The starting design was a helical minibinder of 74 residues, modelled with its second and third helices lying against a LytTR family transcriptional regulator from Bacteroidales.

Target sequence: MNRNALKSPADVPVCRHTCDGIYIRHKDYFRKYLYSDLLWVKASGCYCDLYFRDKSRLTVAFPLAVVISRLPGDLFVRLHHSYVVSLYDIETFFGNTVRIAHQDFPIGPSYRAGFLARLNILSGGRPFFPDGSDDLATN

Starting binder sequence: SNRLKKAINLLKEVLEEAYQKAIEKGEDFDEVFAKLLPERIKDELKKLTEDEKEIYQDELDRLYKEYKEKLKNN

Computed backbone of the complex, before any changes:
Amino acid sequence: MNRNALKSPADVPVCRHTCDGIYIRHKDYFRKYLYSDLLWVKASGCYCDLYFRDKSRLTVAFPLAVVISRLPGDLFVRLHHSYVVSLYDIETFFGNTVRIAHQDFPIGPSYRAGFLARLNILSGGRPFFPDGSDDLATN
Amino acid sequence: SNRLKKAINLLKEVLEEAYQKAIEKGEDFDEVFAKLLPERIKDELKKLTEDEKEIYQDELDRLYKEYKEKLKNN
Repeated sequence: MNRNALKSPADVPVCRHTCDGIYIRHKDYFRKYLYSDLLWVKASGCYCDLYFRDKSRLTVAFPLAVVISRLPGDLFVRLHHSYVVSLYDIETFFGNTVRIAHQDFPIGPSYRAGFLARLNILSGGRPFFPDGSDDLATN
Repeated sequence: SNRLKKAINLLKEVLEEAYQKAIEKGEDFDEVFAKLLPERIKDELKKLTEDEKEIYQDELDRLYKEYKEKLKNN
């Protein structure tokens, strides 16, 4: 029985009004979770925990790579092999750390360039990371 | 190092198996991958150091992307 023609979301163009969230299965129904409510995702073994603005948490039985593939790349950024975070909810960043909702998250070395490239930073050309790995000479 | 190589080989086997089920039976690659992965690798993944987990995760990300592209071209 092949009934998945309308359930291949990777092949469906994203629509601005109807594609503002992800539907996640809850036993016998799907619930919509708005991207604007999702603060970060933490890898937990082969599963992920999704953390929301209302302080709720949802465990999904999918690896972080799968979850990332379903999230809008313009709204979320990978910080670490275990963390993806909402770009719009970053309060501050300092050292190798990002702060969201009063929680601190590490920036892994291999994720530094990708992270900084997502942000509009008025820096004056001084490197952010202590080892100078992020030379921000051009704004 | 031998533990890391074993974990990566198991990951490759899971990805290939999920791919074959997707192209042969029309099953959803992501769902098959997510189901098989803990069954095959959970115990080996627990044995890895944090540095090894980073390498494993980078390889998973790279391979997953490659398989997703492979599926688009089918």

Helix 2 laid E31, F33, A34, L37, P38 and L45 across a largely nonpolar surface formed by target G45, C46, Y47, F62, P63 and V66, while D30 paired with target R70. Helix 3 reached target H81, R78 and Y111, and set Y64 against the target helix carrying A65, V66 and S69.

All structures here were computed, and every effect on binding was judged from a prediction model's assessment of the interface, not measured. Each variant was made from the best design so far, the incumbent, and compared with it. Residues belong to the binder unless assigned to the target.

## Variant 1: L37G

L37, in helix 2, rested on target C46 and P63. With glycine in its place, the variant was predicted to bind far more weakly, and no reliable pose emerged. Removing the side chain probably cost both nonpolar packing and helix stability. The starting design remained the incumbent.

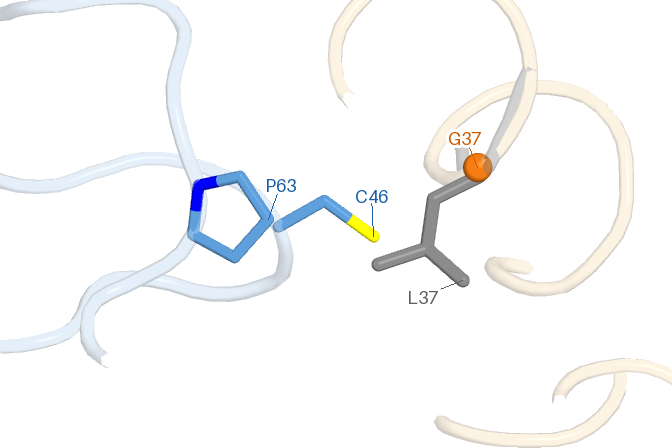
L37G overlaid on the earlier pose near target C46 and P63, with the old side chain in gray, the new residue in orange and the target's residues in blue. Here and below, any dashes link polar atoms that lie close in one sampled model; the text goes by what most predictions agree on, which may be fewer bonds.

## Variant 2: D30Y, F33L, D61W

D30 touched target V66 and formed a salt bridge with target R70, F33 covered target P63 and V66, and D61 paired with target R78. Together the swaps were computed to be highly unfavorable and were discarded. The binder could not be placed with confidence, perhaps because both target arginines had lost their acidic partners.

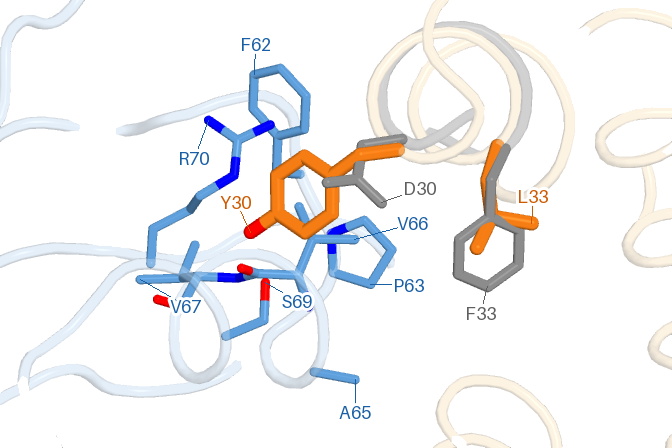
D30Y and F33L superimposed on the earlier pose, near target P63, V66 and R70.

## Variant 3: D30F

Phenylalanine replaced the aspartate beside target V66 and R70. This variant was far inferior by the score and had no dependable pose. An aromatic ring might suit the valine, but it cannot balance the arginine's charge, which suggests that the salt bridge mattered.

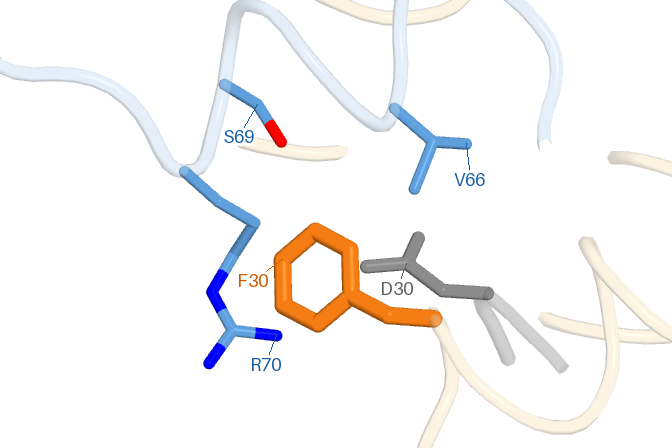
D30F beside target V66, S69 and R70.

## Variant 4: L37T

The leucine on target C46 and P63 became threonine, a swap predicted to be very harmful. T37 reached only target C46. Although E50 gained a hydrogen bond to target H81, D30 lost its bridge to target R70 and L45 left target G45. The shorter, more polar side chain may have changed how helix 2 was seated.

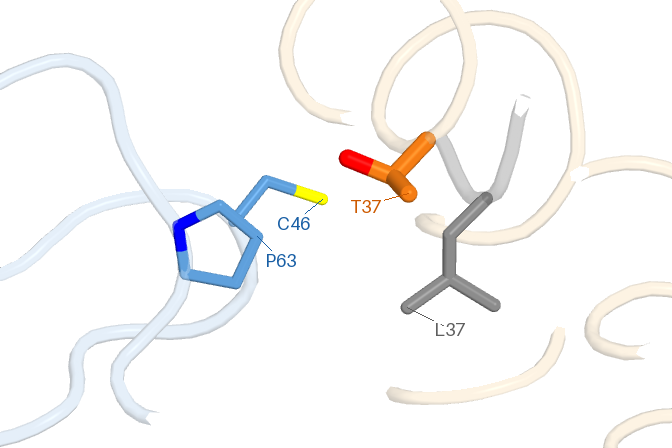
L37T with target C46 and P63.

## Variant 5: L37I, K53R, E54D

L37 lay against target C46 and P63, E54 leaned on target H81, and K53 had no lasting partner. The variant was expected to be a much weaker binder, and its placement was uncertain. Each swap preserved chemical class, so side-chain shape or reach was probably at fault, though no single swap could be blamed.

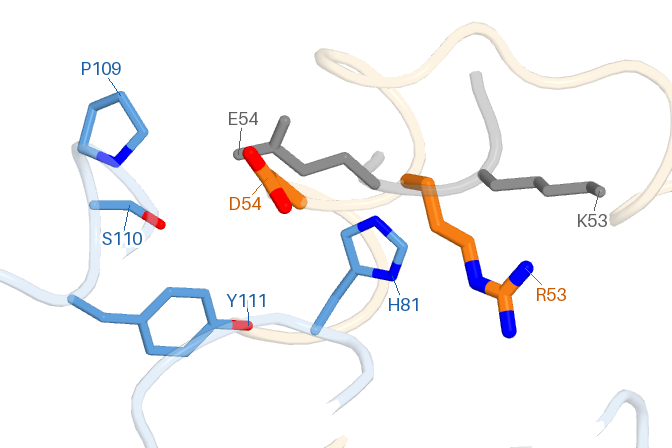
E54D and K53R near target H81, P109, S110 and Y111.

## Variant 6: K35R, P38N, Y64F

K35 made no steady contact, and P38 sat on target C46 and Y47. Y64 covered target A65, V66 and S69, hydrogen bonding to the serine. The variant was predicted to bind more tightly and became the incumbent.

F64 kept the ring's packing without the hydrogen bond, N38 only grazed target C46 and Y47, and R35 found no partner. L37 also lost touch with target C46, and D58 lost its hydrogen bond to target Y111. These contacts did not explain the gain; removing a proline from helix 2 may have helped.

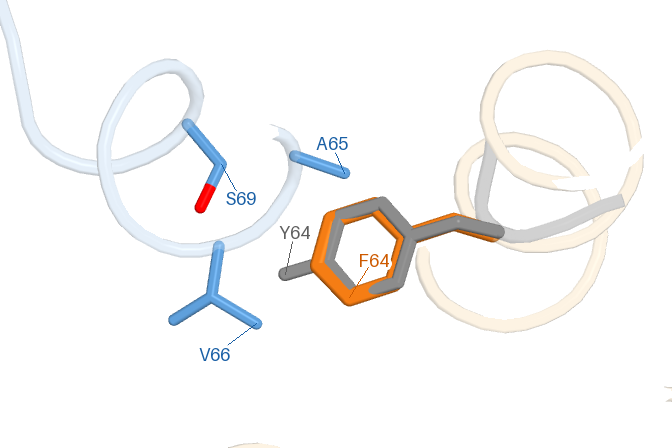
Y64F against target A65, V66 and S69.

## Variant 7: D30Q, L37T, D58G

In the new incumbent, D30 met target V66 and R70, L37 met target P63, and D58 brushed target Y111. The combination was computed to be strongly unfavorable and gave no trustworthy pose. It removed the charge at position 30 and repeated L37T, either of which might have been enough.

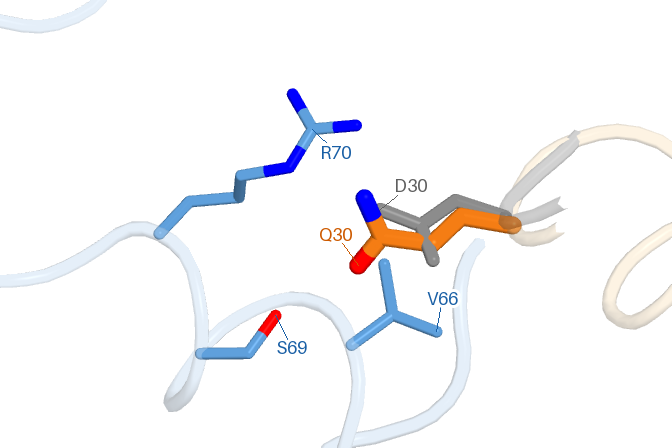
D30Q laid over the earlier pose, with target V66, S69 and R70.

## Variant 8: D30I, A34L, L60W

These swaps replaced D30 at target V66 and R70, A34 on target F62, and L60, which skimmed target A65. Much weaker binding was predicted, with no settled pose. Besides the loss of the acid, two larger side chains may have crowded the interface.

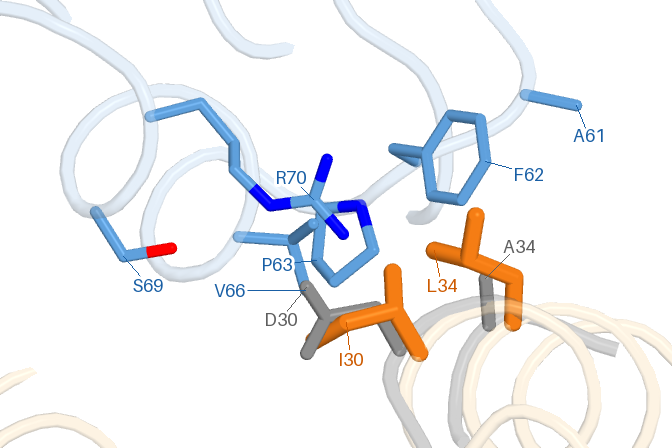
A34L and D30I placed on the earlier pose, near target F62, P63, V66 and R70.

## Variant 9: R3K, N38Q, K53L

R3, in helix 1, had no regular contact, N38 lightly touched target C46 and Y47, and K53 just reached target H81. The variant was superior by the score, and all three swaps were carried forward.

Q38 lay against target Y47 and hydrogen bonded to both that residue and the backbone of target A61. D58 regained its bond to target Y111, while K3 and L53 made no steady contact. Glutamine's longer reach was a plausible cause, although it was not tested alone.

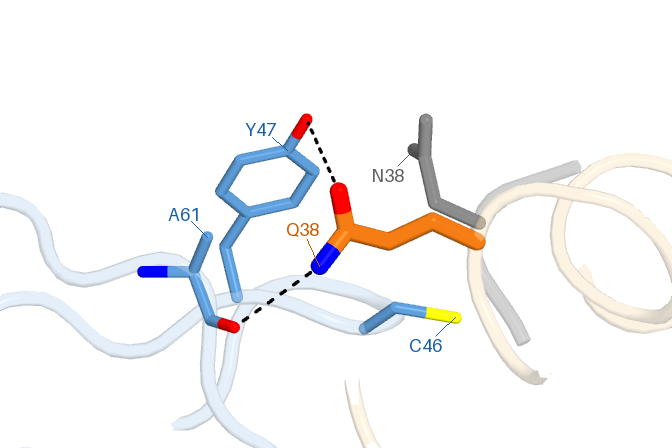
N38Q among target C46, Y47 and A61.

## Variant 10: Q38I

Isoleucine replaced the glutamine that bonded to target Y47 and the backbone of target A61. The swap was predicted to be helpful, making this variant the incumbent. I38 gave up those hydrogen bonds but packed against target C46 and Y47, and K42 settled on the same tyrosine. Nonpolar packing may have been worth more here than hydrogen bonds, which must compete with water.

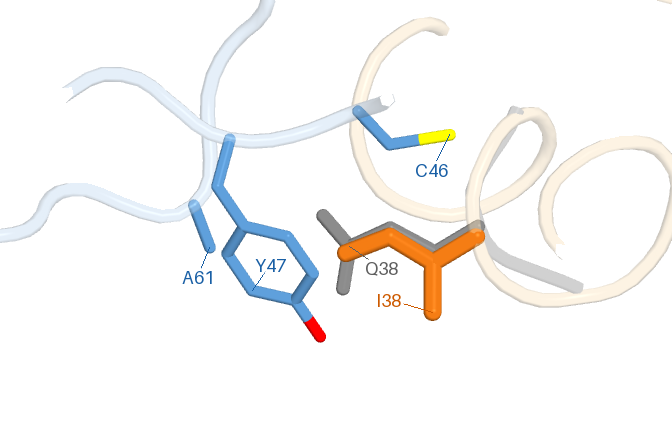
Q38I with target C46, Y47 and A61.

## Variant 11: N2M

N2, at the start of helix 1, had no stable contact with the target. Methionine there was predicted to be harmless but offered no clear gain, so it was not kept. M2 likewise found no partner, which probably explained the indifference.

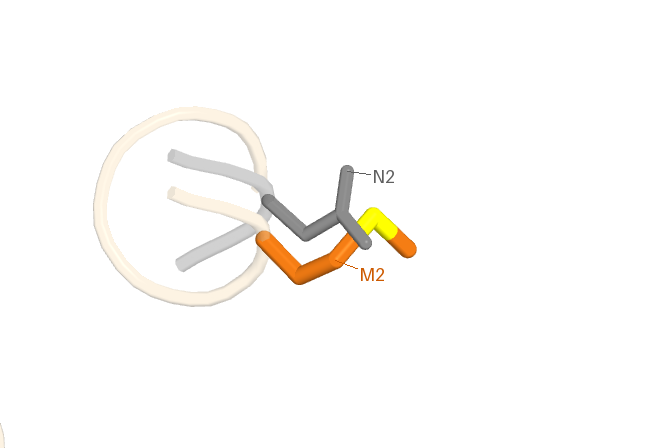
N2M, with no target residue near enough to be drawn.

## Variant 12: F33M, E54V, D61L

F33 spanned target P63 and V66, E54 touched target H81, and D61 bridged to target R78. With all three replaced, the design was expected to be a far weaker binder. M33 kept only target P63, V54 stayed on target H81, and L61 traded the salt bridge for contact with target A65. A hydrogen bond that E50 made to target H81 in the incumbent also vanished. Lost polar pairing and reduced packing may both have contributed.

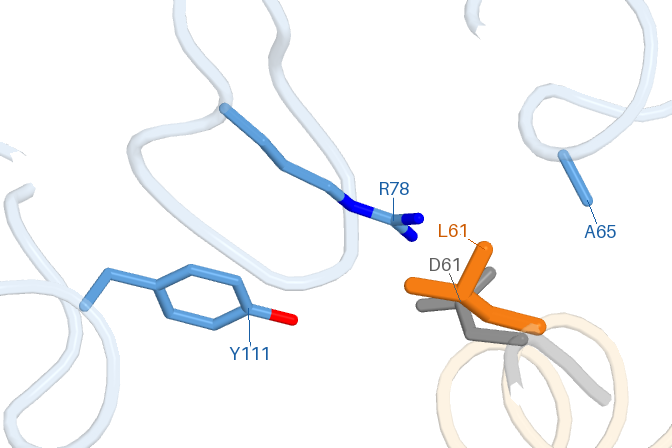
D61L near target A65, R78 and Y111.

## Variant 13: I38Q, E50N, F64W

I38 rested on target C46 and Y47, E50 bonded to target H81, and F64 covered target A65, V66 and S69. By the score, the variant was markedly inferior. Q38 hydrogen bonded to target Y47 and the backbone of target C46, and W64 kept the old ring's partners. However, N50 let go of target H81, and D58 lost its bond to target Y111. Reversing the favorable Q38I swap probably accounted for part of the decline.

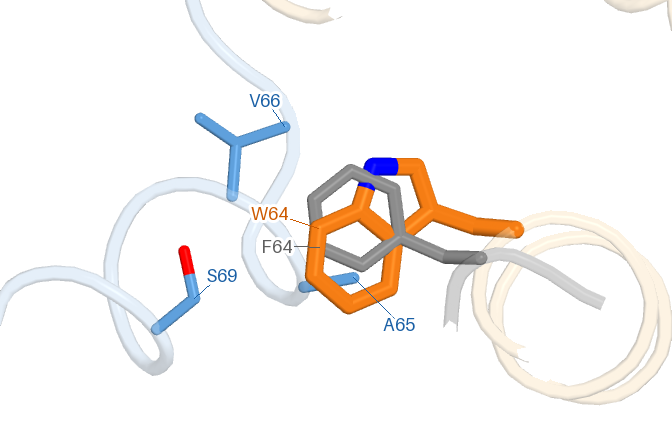
F64W beside target A65, V66 and S69.

## Variant 14: L37I, I38L, D61E

In the incumbent, L37 touched target C46 and P63, I38 touched target C46 and Y47, and D61 paired with target R78. The swaps were computed to be unfavorable. E61 preserved the salt bridge and D28 gained one with target R70, but I37 lost target P63, L38 lost target C46, and E50 lost its bond to target H81. Leucine and isoleucine branch at different carbons, which may have loosened the fit.

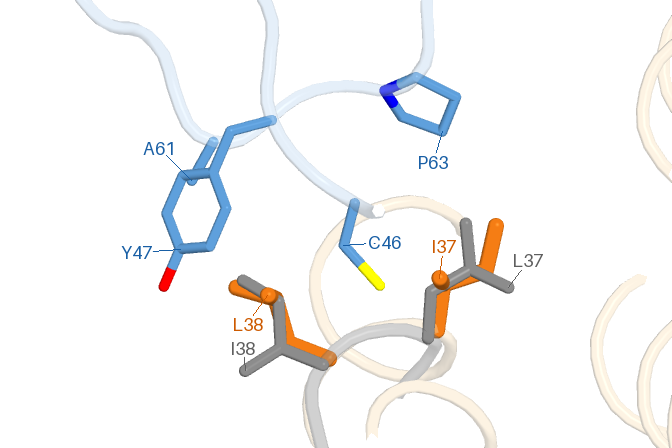
I38L and L37I with target C46, Y47, A61 and P63.

## Variant 15: N2M, L37G, I38L

N2 had no partner, whereas L37 and I38 together covered target C46, Y47 and P63. This variant was predicted to bind more weakly. M2 remained free and L38 held target C46 and Y47, but G37 scarcely reached target C46 and missed target P63. Losing the side chain at 37 was the likeliest cause, as in variant 1.

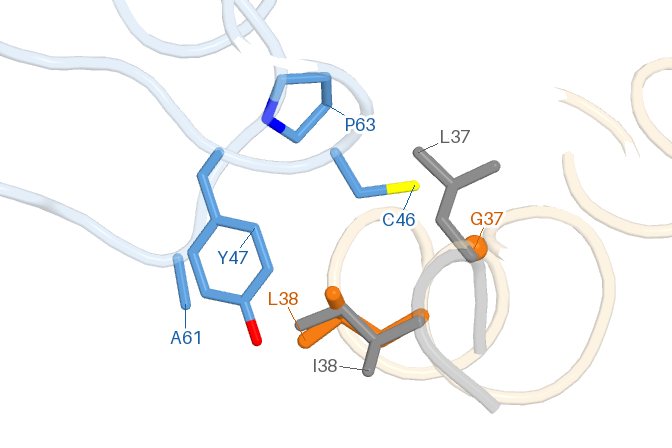
I38L and L37G near target C46, Y47, A61 and P63.

## Variant 16: E54H, D58V, D61Y

Three acids of helix 3 were exchanged: E54 on target H81, D58 bonded to target Y111, and D61 bridged to target R78. The set was predicted to be harmful. H54 kept its neighbor, V58 only brushed target Y111, and Y61 lay against target A65 and R78 without pairing charges. Elsewhere L37 slipped off target C46. A new bridge from D28 to target R70 apparently did not make up for the losses.

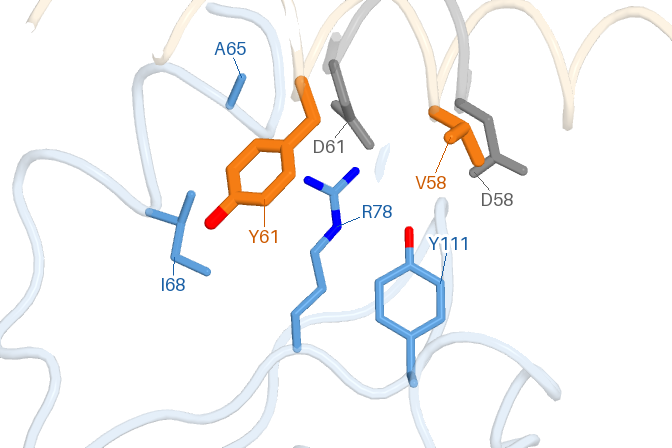
D61Y and D58V with target A65, I68, R78 and Y111.

## Variant 17: D30N, L37Y, D61E

D30 engaged target V66 and R70, L37 lay on target C46 and P63, and D61 paired with target R78. The variant was predicted to bind much more weakly, and no convincing pose was found. Asparagine lacks aspartate's charge, and tyrosine may have been too bulky for the leucine's site.

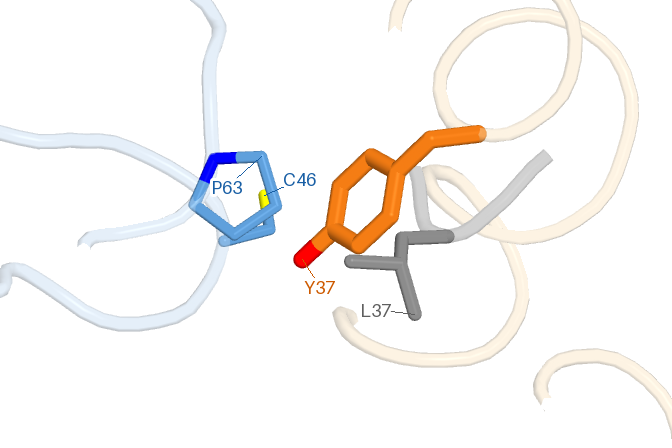
L37Y beside target C46 and P63.

## Variant 18: A34L, L60H, F64Y

A34 sat on target F62, L60 grazed target A65, and F64 covered target A65, V66 and S69. The swaps were computed to be very unfavorable and left the pose unresolved. Tyrosine at 64 had fitted in the starting design, so suspicion fell more on positions 34 and 60, which were never changed separately.

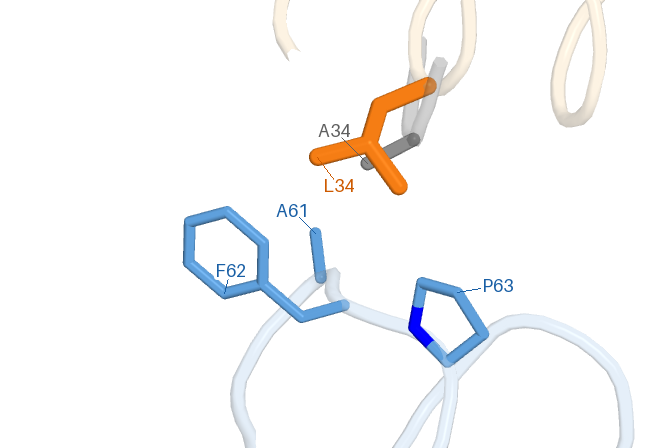
A34L next to target A61, F62 and P63.

## The resulting design

The best design overall was variant 10, which carried R3K, K35R, P38I, K53L and Y64F. It was predicted to bind far more tightly than the starting design, and its interface was modelled with confidence.

Final binder sequence: SNKLKKAINLLKEVLEEAYQKAIEKGEDFDEVFARLLIERIKDELKKLTEDELEIYQDELDRLFKEYKEKLKNN

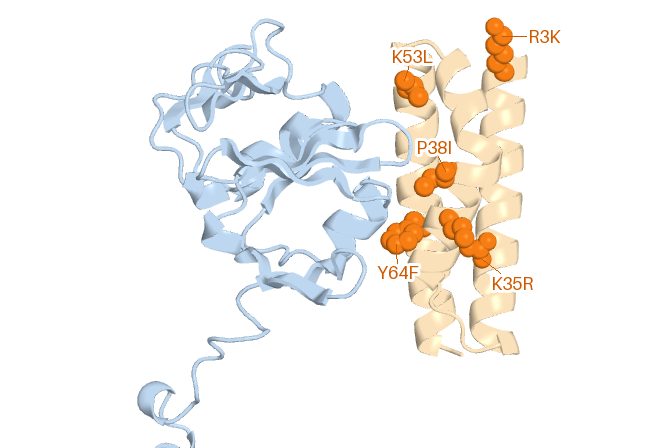
The whole final complex, with the target in pale blue, the binder in pale orange and the side chains that differ from the start as orange spheres.

The predictions favored a nonpolar face on helix 2: phenylalanine at 33 over target P63 and V66, a small alanine at 34 against target F62, leucine at 37 on target C46 and P63, and isoleucine at 38 on target C46 and Y47. Single swaps supported the choices at 37 and 38, while the evidence for 33 and 34 came from combinations. E31, K42 and L45 extended this face, and on helix 3 phenylalanine at 64 covered target A65, V66 and S69 without needing a hydroxyl.

Around that core, the predictions favored acids: D30 for target R70 and, on less direct evidence, D61 for target R78, D58 for target Y111, and E50 for target H81, with E54 and Q57 alongside. The changes to avoid, by these calculations, were removing the charge at 30, shrinking or reshaping L37, and trading the acids of helix 3 for nonpolar groups. Added bulk at 34 together with a ring at 60 was also disfavored.